The target is a bacterial Sua5/YciO/YrdC/YwlC family protein.

Target sequence: MHTVLLAQTDTTVGFLSQDARKLALIKERPDNKPFIQSFDSLQRYSEMGGRVPQKFKNRVRRSKAKTFVINNRSIRIVSSGEHHHLLKQYGWLYSTSANAKGCAFERGFAQSQADIVVEDSRGLYEGKPSSIYRLNAKQIKRLR

Starting nanobody, numbered sequentially along the chain: EVQLVESGGGLVQAGGSLRLSCVASGIDVEKHTMAWYRQPPGNERDWVATISLIKPGEADSVKGRFTVSRDNAKNTLYLQMNSLEPEDTATYYCWDYRNKIWGQGTLVTVSS

A model of the two together, with the target as the first chain:
């Protein structure tokens, strides 16, 4: 999938795609820097080779607006809500905030750079970023 | 120091054309997402067009009439404006998203 979507996520308005290179060009980031990868379920993450210790699976499944750093990958599990419905169509998407680097969200810019605009009843707006946690076999530790 | 210098504005009759230029220094325009904005008299700045590293895009109000482009050899961003209307009267500004730098603007006046 090489389409760039503009949509409201579970945190803020975002650019979403399975094509990380396109997102990197829009954001002016190096191609080798990963974006947050959002999954429609913990099962989807596992099918793609991800691992979460059993004792943390329910915390990850039930998480809201949380990003987990696991083996140097930033991931999010979005198992419910409006954003889940979009993710379910693709299984997973890379995501990043829908703004030029270092700038606030501006609808004109964002629409000009997306191939498809997906708008639900929430509209498109800049929200607060997710919490970030490191997750390994021993613990879940908040990083920010 | 990053500088953006717009030029090419002036007085033109409705239906006419102008090409605006934004000469950049301190950056390579080919490596930056750049934009044109305009400020009609007595109003806020409005987005006109953006050219990113992947594609150009123009506001719906000017789509089909205005085209944003760049010449990397001249380190210059362009706005080609065709079929100008009195409502296009504004000061036009070049913008670099990365450095958050405006040019000083070039005035376009479209008469009936």
């Amino acid at each position: 999938m090489h389409t760039v979507l503009l949509a409201q996520t579970d945190t803020t308005v975002g650019f979403l795609s399975q094509d990380a290179r396109k997102l990197a060009l829009i954001k002016e980031r190096p191609d080798n820097k990963p974006f947050i990868q959002s999954f429609d379920s913990l099962q989807r993450y596992s099918e793609m080779g991800g691992r979460v210790p059993q004792k943390f699976k329910n915390r990850v499944r039930r998480s809201k607006a949380k990003t987990f750093v696991i083996n140097n990958r930033s991931i999010r599990i979005v198992s419910s809500g409006e954003h889940h419905h979009l993710l379910k169509q693709y299984g997973w998407l890379y995501s990043t905030s829908a703004n030029a680097k270092g700038c606030a969200f501006e609808r004109g810019f964002a629409q000009s750079q997306a191939d498809i605009v997906v708008e639900d009843s929430r509209g498109l707006y800049e929200g607060k970023p997710s919490s970030i946690y490191r997750l390994n076999a021993k613990q879940i530790k908040r990083l920010r | 120091e990053v500088q953006l210098v717009e030029s090419g504005g002036g007085l033109v009759q409705a239906g006419g054309s102008l090409r605006l230029s934004c000469v950049a220094s301190g950056i390579d325009v080919e490596k930056h997402t750049m934009a044109w904005y305009r400020q009609p008299p007595g109003n806020e700045r409005d987005w006109v067009a953006t050219i990113s590293l992947i594609k150009p895009g123009e506001a719906d109000s000017v789509k089909g009439r205005f085209t944003v482009s760049r010449d990397n050899a001249k380190n210059t961003l362009y706005l080609q404006m065709n079929s100008l209307e009195p409502e296009d009267t504004a000061t036009y500004y070049c913008w670099d998203y990365r450095n958050k730098i405006w040019g000083q603007g070039t005035l376009v006046t479209v008469s009936s």

All structures and effects here are computed, not measured, and each outcome comes from comparing predicted interfaces.

Round 1 tries Tyr97Thr in the nanobody's CDR3, where the tyrosine lies against the target's Ala100 and Phe109. The change is predicted to impair binding, so the starting design remains the current lead. Threonine still reaches Ala100 but not Phe109, and the binder's framework residue Tyr37 stops packing against the target's Glu106. A small, branched side chain is probably a poor stand-in for tyrosine here.

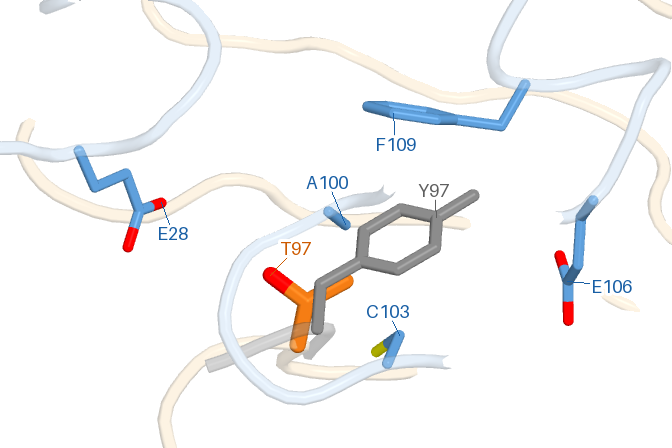
Tyr97Thr near target Ala100, Glu106 and Phe109, with the old side chain in gray, the new one in orange and target residues in blue. Dashes in these pictures mark polar contacts in a single prediction; the discussion ignores those that don't recur across predictions.

Round 2 is Thr33Asn in CDR1. The threonine hydrogen bonds to Glu28, in a target loop, through both its backbone and its side chain. Predicted binding improves, and this variant becomes the current lead. Asparagine keeps the backbone bond, rests against Glu28 and donates a hydrogen bond to the backbone of the target's Ile26. An unbranched polar residue may settle into this spot more easily than threonine, which branches close to the main chain.

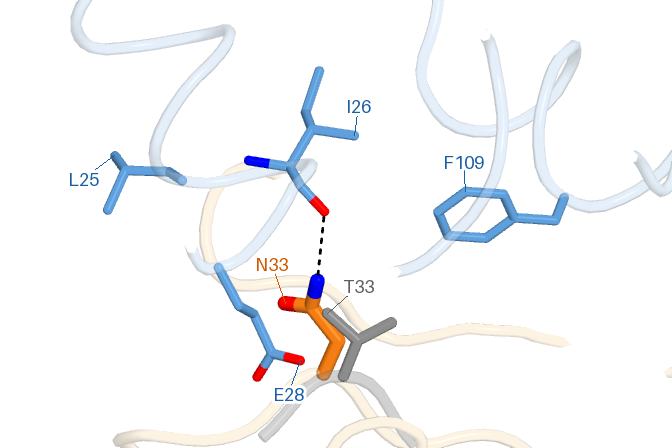
Thr33Asn with target Leu25, Ile26 and Glu28.

Round 3 moves to CDR2 with Leu53Met, replacing a leucine that touches Leu25 on a target helix. Binding is predicted to stay about the same, and the current lead keeps its leucine. Methionine meets the same Leu25, while the binder's neighboring Ile54 picks up the target's Lys22. Either hydrophobic side chain seems able to cover this patch.

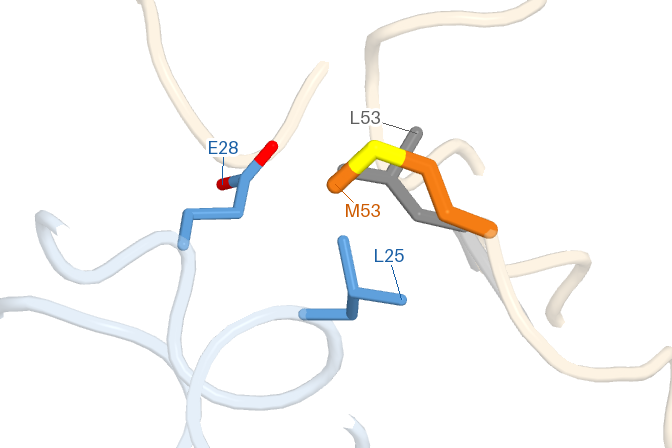
Leu53Met beside target Leu25 and Glu28.

In round 4 the change is Lys55His, also in CDR2. On the target, this lysine forms a salt bridge with Asp115, hydrogen bonds to the backbone of Ala114 and lies along Gln113, which its own backbone also bonds to. The swap is predicted to impair binding severely and is dropped. Histidine retains the packing on Gln113 and bonds to the backbone of Ser112, and the binder's Ile54 again reaches Lys22, but the lysine's polar contacts are gone. Shorter and mostly uncharged, histidine likely cannot satisfy Asp115.

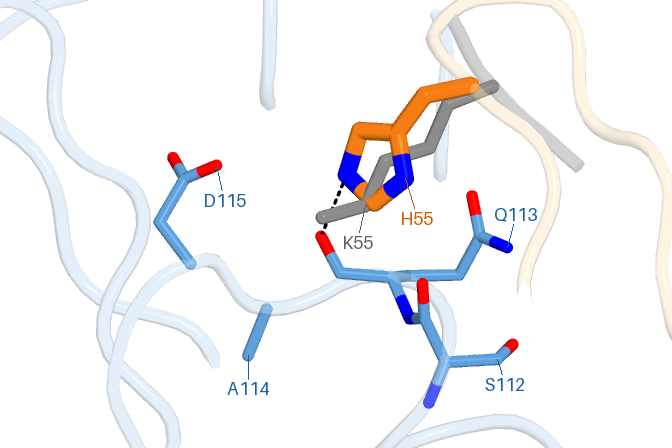
Lys55His among target Ser112, Gln113, Ala114 and Asp115.

Round 5 tests Ile54Leu, at a CDR2 position that sits on the target's helical Leu25 and Ile26. This is predicted to improve binding, so the current lead now carries Thr33Asn + Ile54Leu. Leucine holds both contacts and extends to Lys22. The two residues are the same size, so the benefit presumably comes from shape, with leucine's more distant branch point fitting the helix surface better.

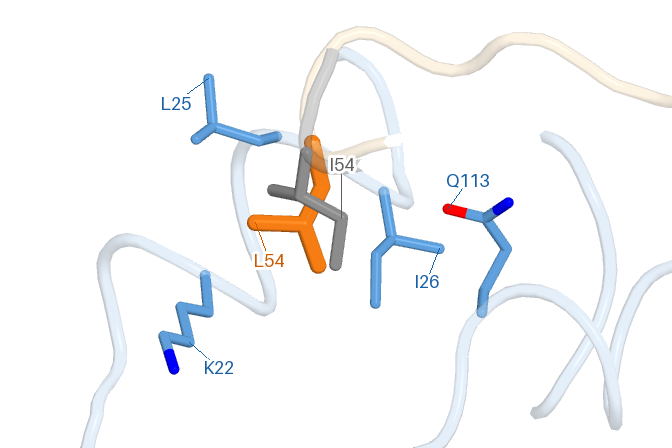
Ile54Leu against target Lys22, Leu25 and Ile26.

Round 6 brings Arg98Gln in CDR3, where the arginine leans on the target's Glu28 and forms a salt bridge with it. The prediction is that binding is impaired, and the arginine stays. Glutamine only grazes Glu28 and the nearby Lys101. The likely problem is that it gives up the charge pair and supplies no substantial contact in exchange.

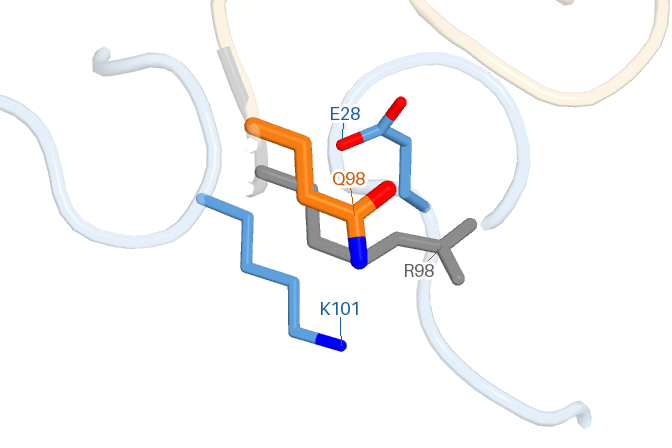
Arg98Gln near target Glu28 and Lys101.

Round 7 makes the change Leu54Trp. The leucine in the current lead covers the target's Lys22, Leu25 and Ile26. Tryptophan is predicted to impair binding and is not kept. It touches all of those residues and Gln113 as well, so lost contacts are not the explanation. The rigid indole may simply be too bulky to sit comfortably here.

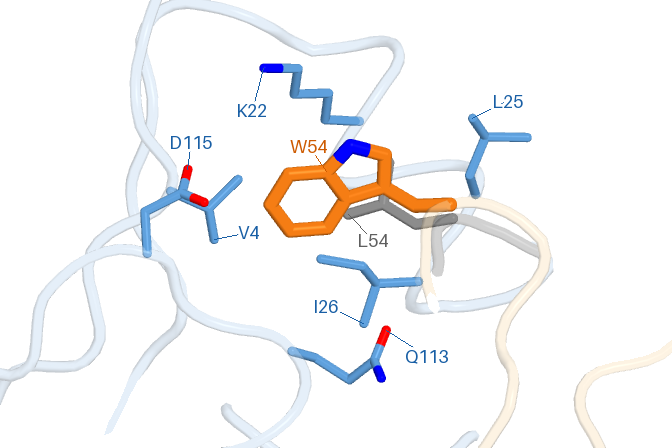
Leu54Trp with target Lys22, Leu25, Ile26 and Gln113.

Round 8 is Ser52Ile, at a CDR2 serine that hydrogen bonds to the target's Gln113. Predicted binding is badly impaired, and the current lead stands. The complex cannot be modelled with confidence, so there are no reliable new contacts to read. One possibility is that isoleucine, which is larger and has no hydroxyl, crowds a tight polar site.

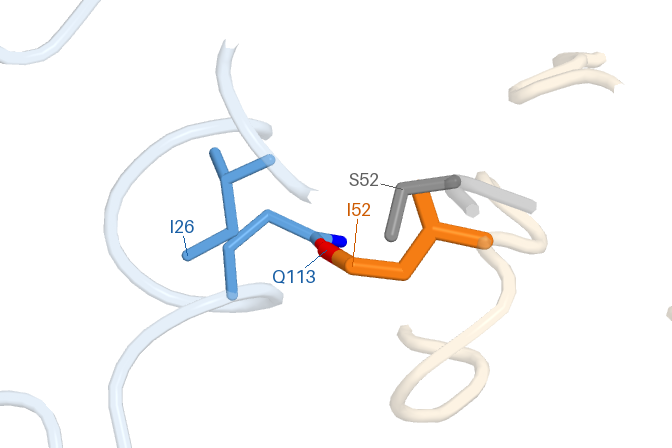
Ser52Ile shown with target Ile26 and Gln113.

Round 9 tries Lys55Tyr. In the current lead, the lysine has its backbone bond and packing with the target's Gln113, plus the salt bridge to Asp115. The change is predicted to impair binding, so it is set aside. Tyrosine preserves the Gln113 contacts and both touches and hydrogen bonds to Asp115. Elsewhere in the binder, Ser52 moves against Gln113 and Trp47 loses contact with Phe109. A neutral hydrogen bond seems to replace the charge pair only in part, which would explain why the penalty is milder than with histidine.

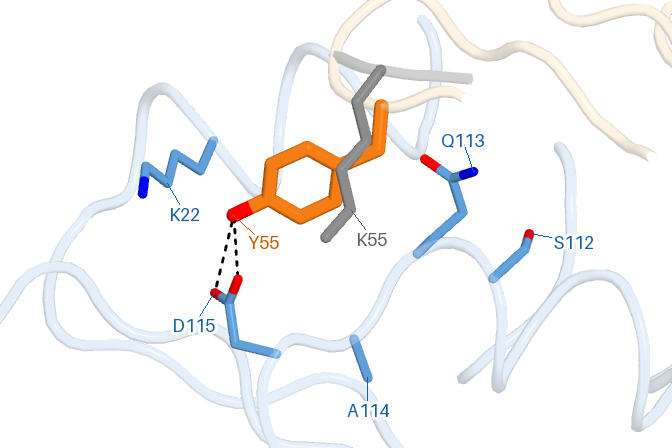
Lys55Tyr next to target Gln113, Ala114 and Asp115.

For round 10, Tyr97Phe removes just the hydroxyl from the CDR3 ring that contacts the target's Ala100 and Phe109. It is predicted to impair binding heavily, and tyrosine is retained. Phenylalanine keeps both partners and adds Cys103, while the binder's Arg98 no longer packs against Glu28. These contacts do not account for so large an effect. The hydroxyl may matter, although no hydrogen bond from it to the target is seen.

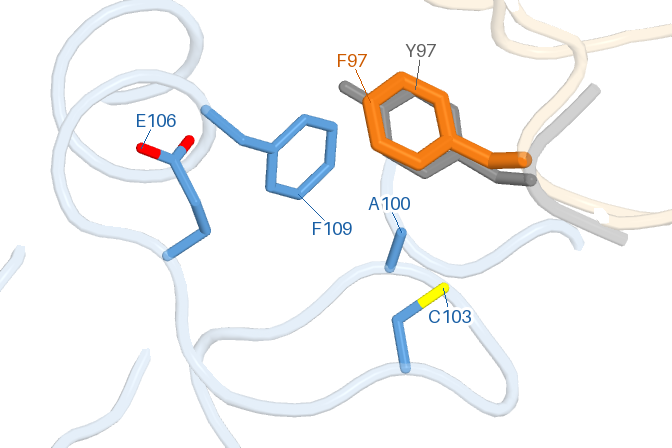
Tyr97Phe amid target Ala100, Cys103, Glu106 and Phe109.

Round 11 returns to CDR1 with Asn33Ser. The asparagine bonds to the backbone of the target's Ile26, packs against Glu28 and has a main-chain hydrogen bond to it. Serine is predicted to improve binding, making Thr33Ser + Ile54Leu, relative to the start, the current lead. It gives up the Ile26 bond and engages Glu28 through backbone and side chain, as threonine did. Around it, the binder's Ser52 gains packing on Gln113, Trp47 leaves Phe109, and Arg98 stops leaning on Glu28 and lies close to the like-charged Lys101. With such mixed shifts the cause is uncertain, but serine may offer threonine's hydrogen bonding without the crowding of its methyl group.

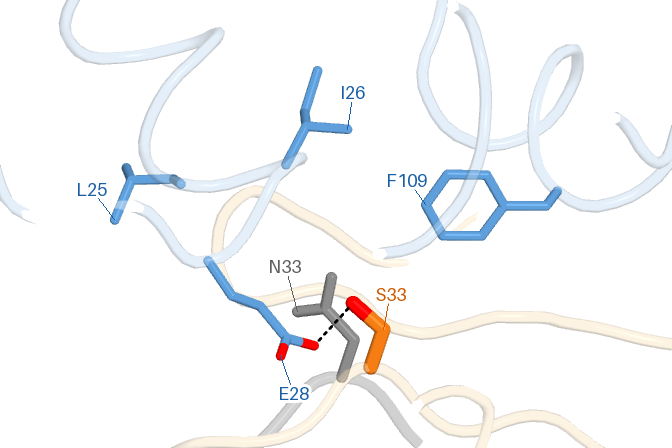
Asn33Ser by target Leu25, Ile26 and Glu28.

Round 12 tests Lys55Ser, replacing the CDR2 lysine that runs along the target's Gln113 and pairs with Asp115. The predicted result is strongly impaired binding, and the current lead is unchanged. Only the backbone hydrogen bond to Gln113 survives. Serine is apparently too short to pack there or reach Asp115, consistent with a need for both length and positive charge.

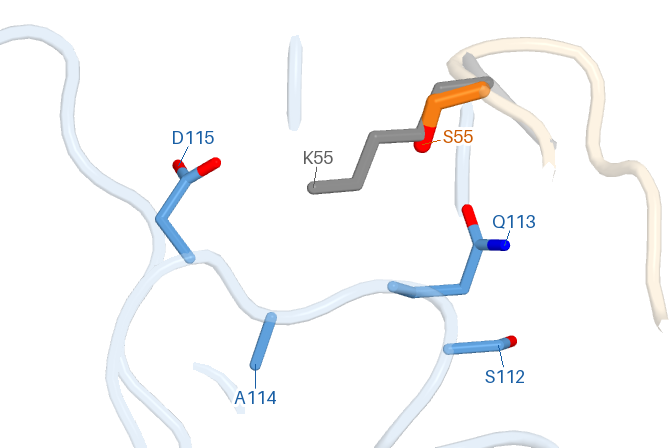
Lys55Ser with target Gln113, Ala114 and Asp115.

Round 13 is Tyr97Leu. In the current lead, this tyrosine contacts the target's Ala100, Cys103 and Phe109. Binding is predicted to be greatly impaired, so leucine is rejected. It still touches Ala100 and Phe109 but misses Cys103. That loss is unlikely to be the whole story, since phenylalanine reaches Cys103 and also fares badly. Hydrophobic bulk alone appears insufficient.

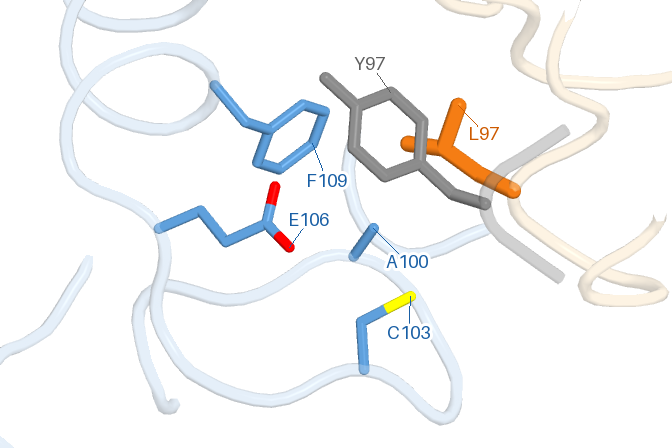
Tyr97Leu near target Ala100, Cys103 and Phe109.

Round 14 puts Tyr97Arg at the same site, where tyrosine meets Ala100, Cys103 and Phe109. This change is predicted to impair binding sharply and is not carried forward. Arginine packs on Ala100 and Phe109 without finding a salt bridge. The binder's Ser52 also loses its packing on Gln113, and Arg98 is no longer close to Lys101. An unpaired charge beside nonpolar residues is plausibly costly, though the broader pattern suggests a preference for tyrosine's particular combination of ring and hydroxyl.

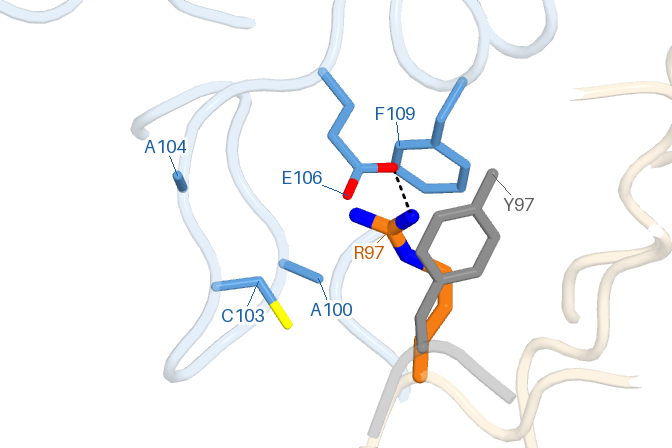
Tyr97Arg alongside target Ala100, Cys103, Glu106 and Phe109.

Round 15 examines Thr50Gln in CDR2, where the threonine rests on the target's helical Phe109. A large impairment of binding is predicted, and threonine stays. Glutamine keeps the Phe109 contact and adds hydrogen bonds to Ser112 and Gln113. The binder's Tyr37 and Trp47 gain packing on Glu106 and Phe109 respectively, while Ser52 loses its packing on Gln113 and Arg98 moves away from Lys101. This richer set of contacts does not explain the outcome. Perhaps fitting a longer polar side chain here costs more than its bonds return.

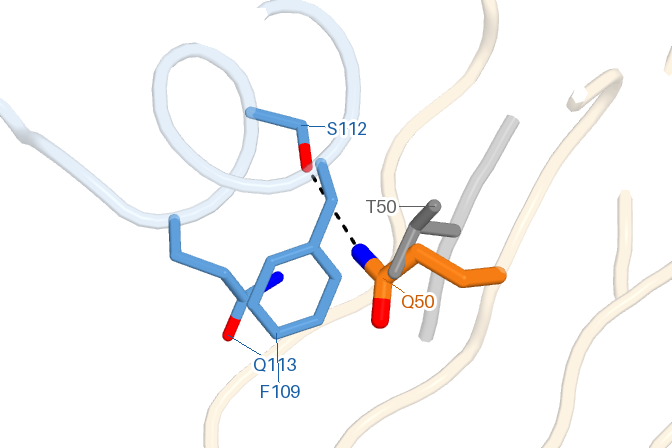
Thr50Gln facing target Phe109, Ser112 and Gln113.

Round 16 tries Arg98Leu in CDR3. The arginine now forms its salt bridge with the target's Glu28 while sitting near the positively charged Lys101. Predicted binding is essentially unchanged, so the current lead keeps arginine. Leucine packs against Lys101, and the binder's His32 forms a hydrogen bond to Glu28. These gains, with relief from charge repulsion, may offset the lost salt bridge. Glutamine, tried on an earlier lead, made no such replacement contacts.

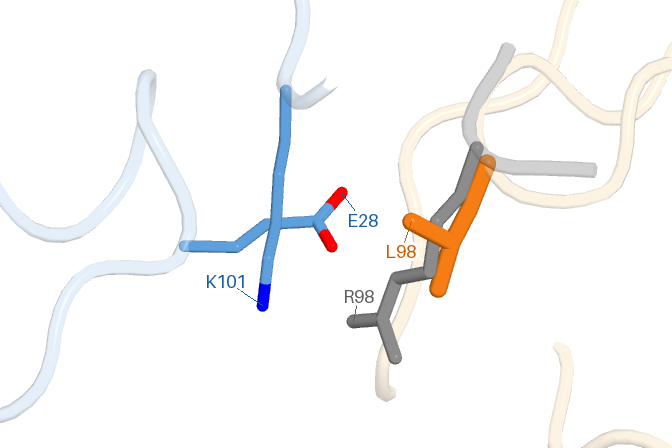
Arg98Leu with target Glu28 and Lys101.

Round 17 is Ser52Asn, at the CDR2 serine that hydrogen bonds to and packs against the target's Gln113. It is predicted to impair binding drastically and is discarded. Asparagine keeps a hydrogen bond to Gln113 but not the packing. Across the binder, Ser33 loses its side-chain bond to Glu28, Leu53 leaves Glu28 and Tyr97 leaves Phe109, although Trp47 gains Phe109 and Arg98 packs on Glu28. As with isoleucine, extra bulk here probably disturbs how the whole nanobody sits.

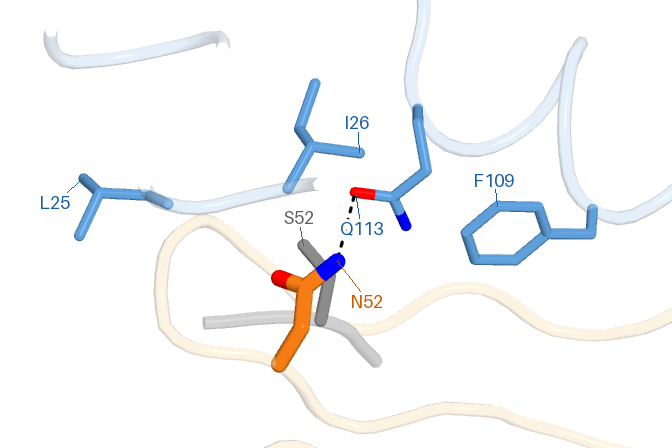
Ser52Asn near target Ile26, Phe109 and Gln113.

The best design overall is the one from round 11, Thr33Ser + Ile54Leu. It is predicted to bind far better than the starting nanobody, and its interface is modelled with confidence.

Final sequence: EVQLVESGGGLVQAGGSLRLSCVASGIDVEKHSMAWYRQPPGNERDWVATISLLKPGEADSVKGRFTVSRDNAKNTLYLQMNSLEPEDTATYYCWDYRNKIWGQGTLVTVSS

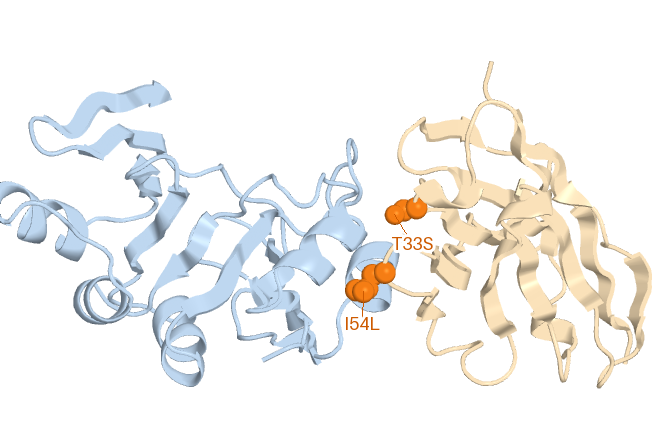
The final complex, with the target in pale blue, the binder in pale orange and the side chains that differ from the start as orange spheres.

For this target, the predictions favor a binder with tyrosine at 97 against the target's Ala100, Cys103 and Phe109, and lysine at 55 to lie along Gln113 and pair with Asp115. Every replacement tried at those positions impairs predicted binding. They also favor small hydroxyl-bearing residues: serine at 33 for Glu28, serine at 52 for Gln113 and threonine at 50 over Phe109.

The target helix carrying Lys22, Leu25 and Ile26 is best matched by medium-sized hydrophobic side chains, with leucine at binder position 54 and leucine or methionine at 53. Position 98 accepts arginine paired with Glu28 or leucine packed on Lys101, but does less well with glutamine. The binder's Tyr37, Trp47 and Lys100 also contact the target, though they are not varied here.

The changes to avoid, going by these predictions, are enlarging 50 or 52, putting tryptophan at 54, removing the charge at 55 and replacing Tyr97, even with phenylalanine. Extra contacts alone are a poor guide, since several larger side chains touch more of the target and still impair predicted binding.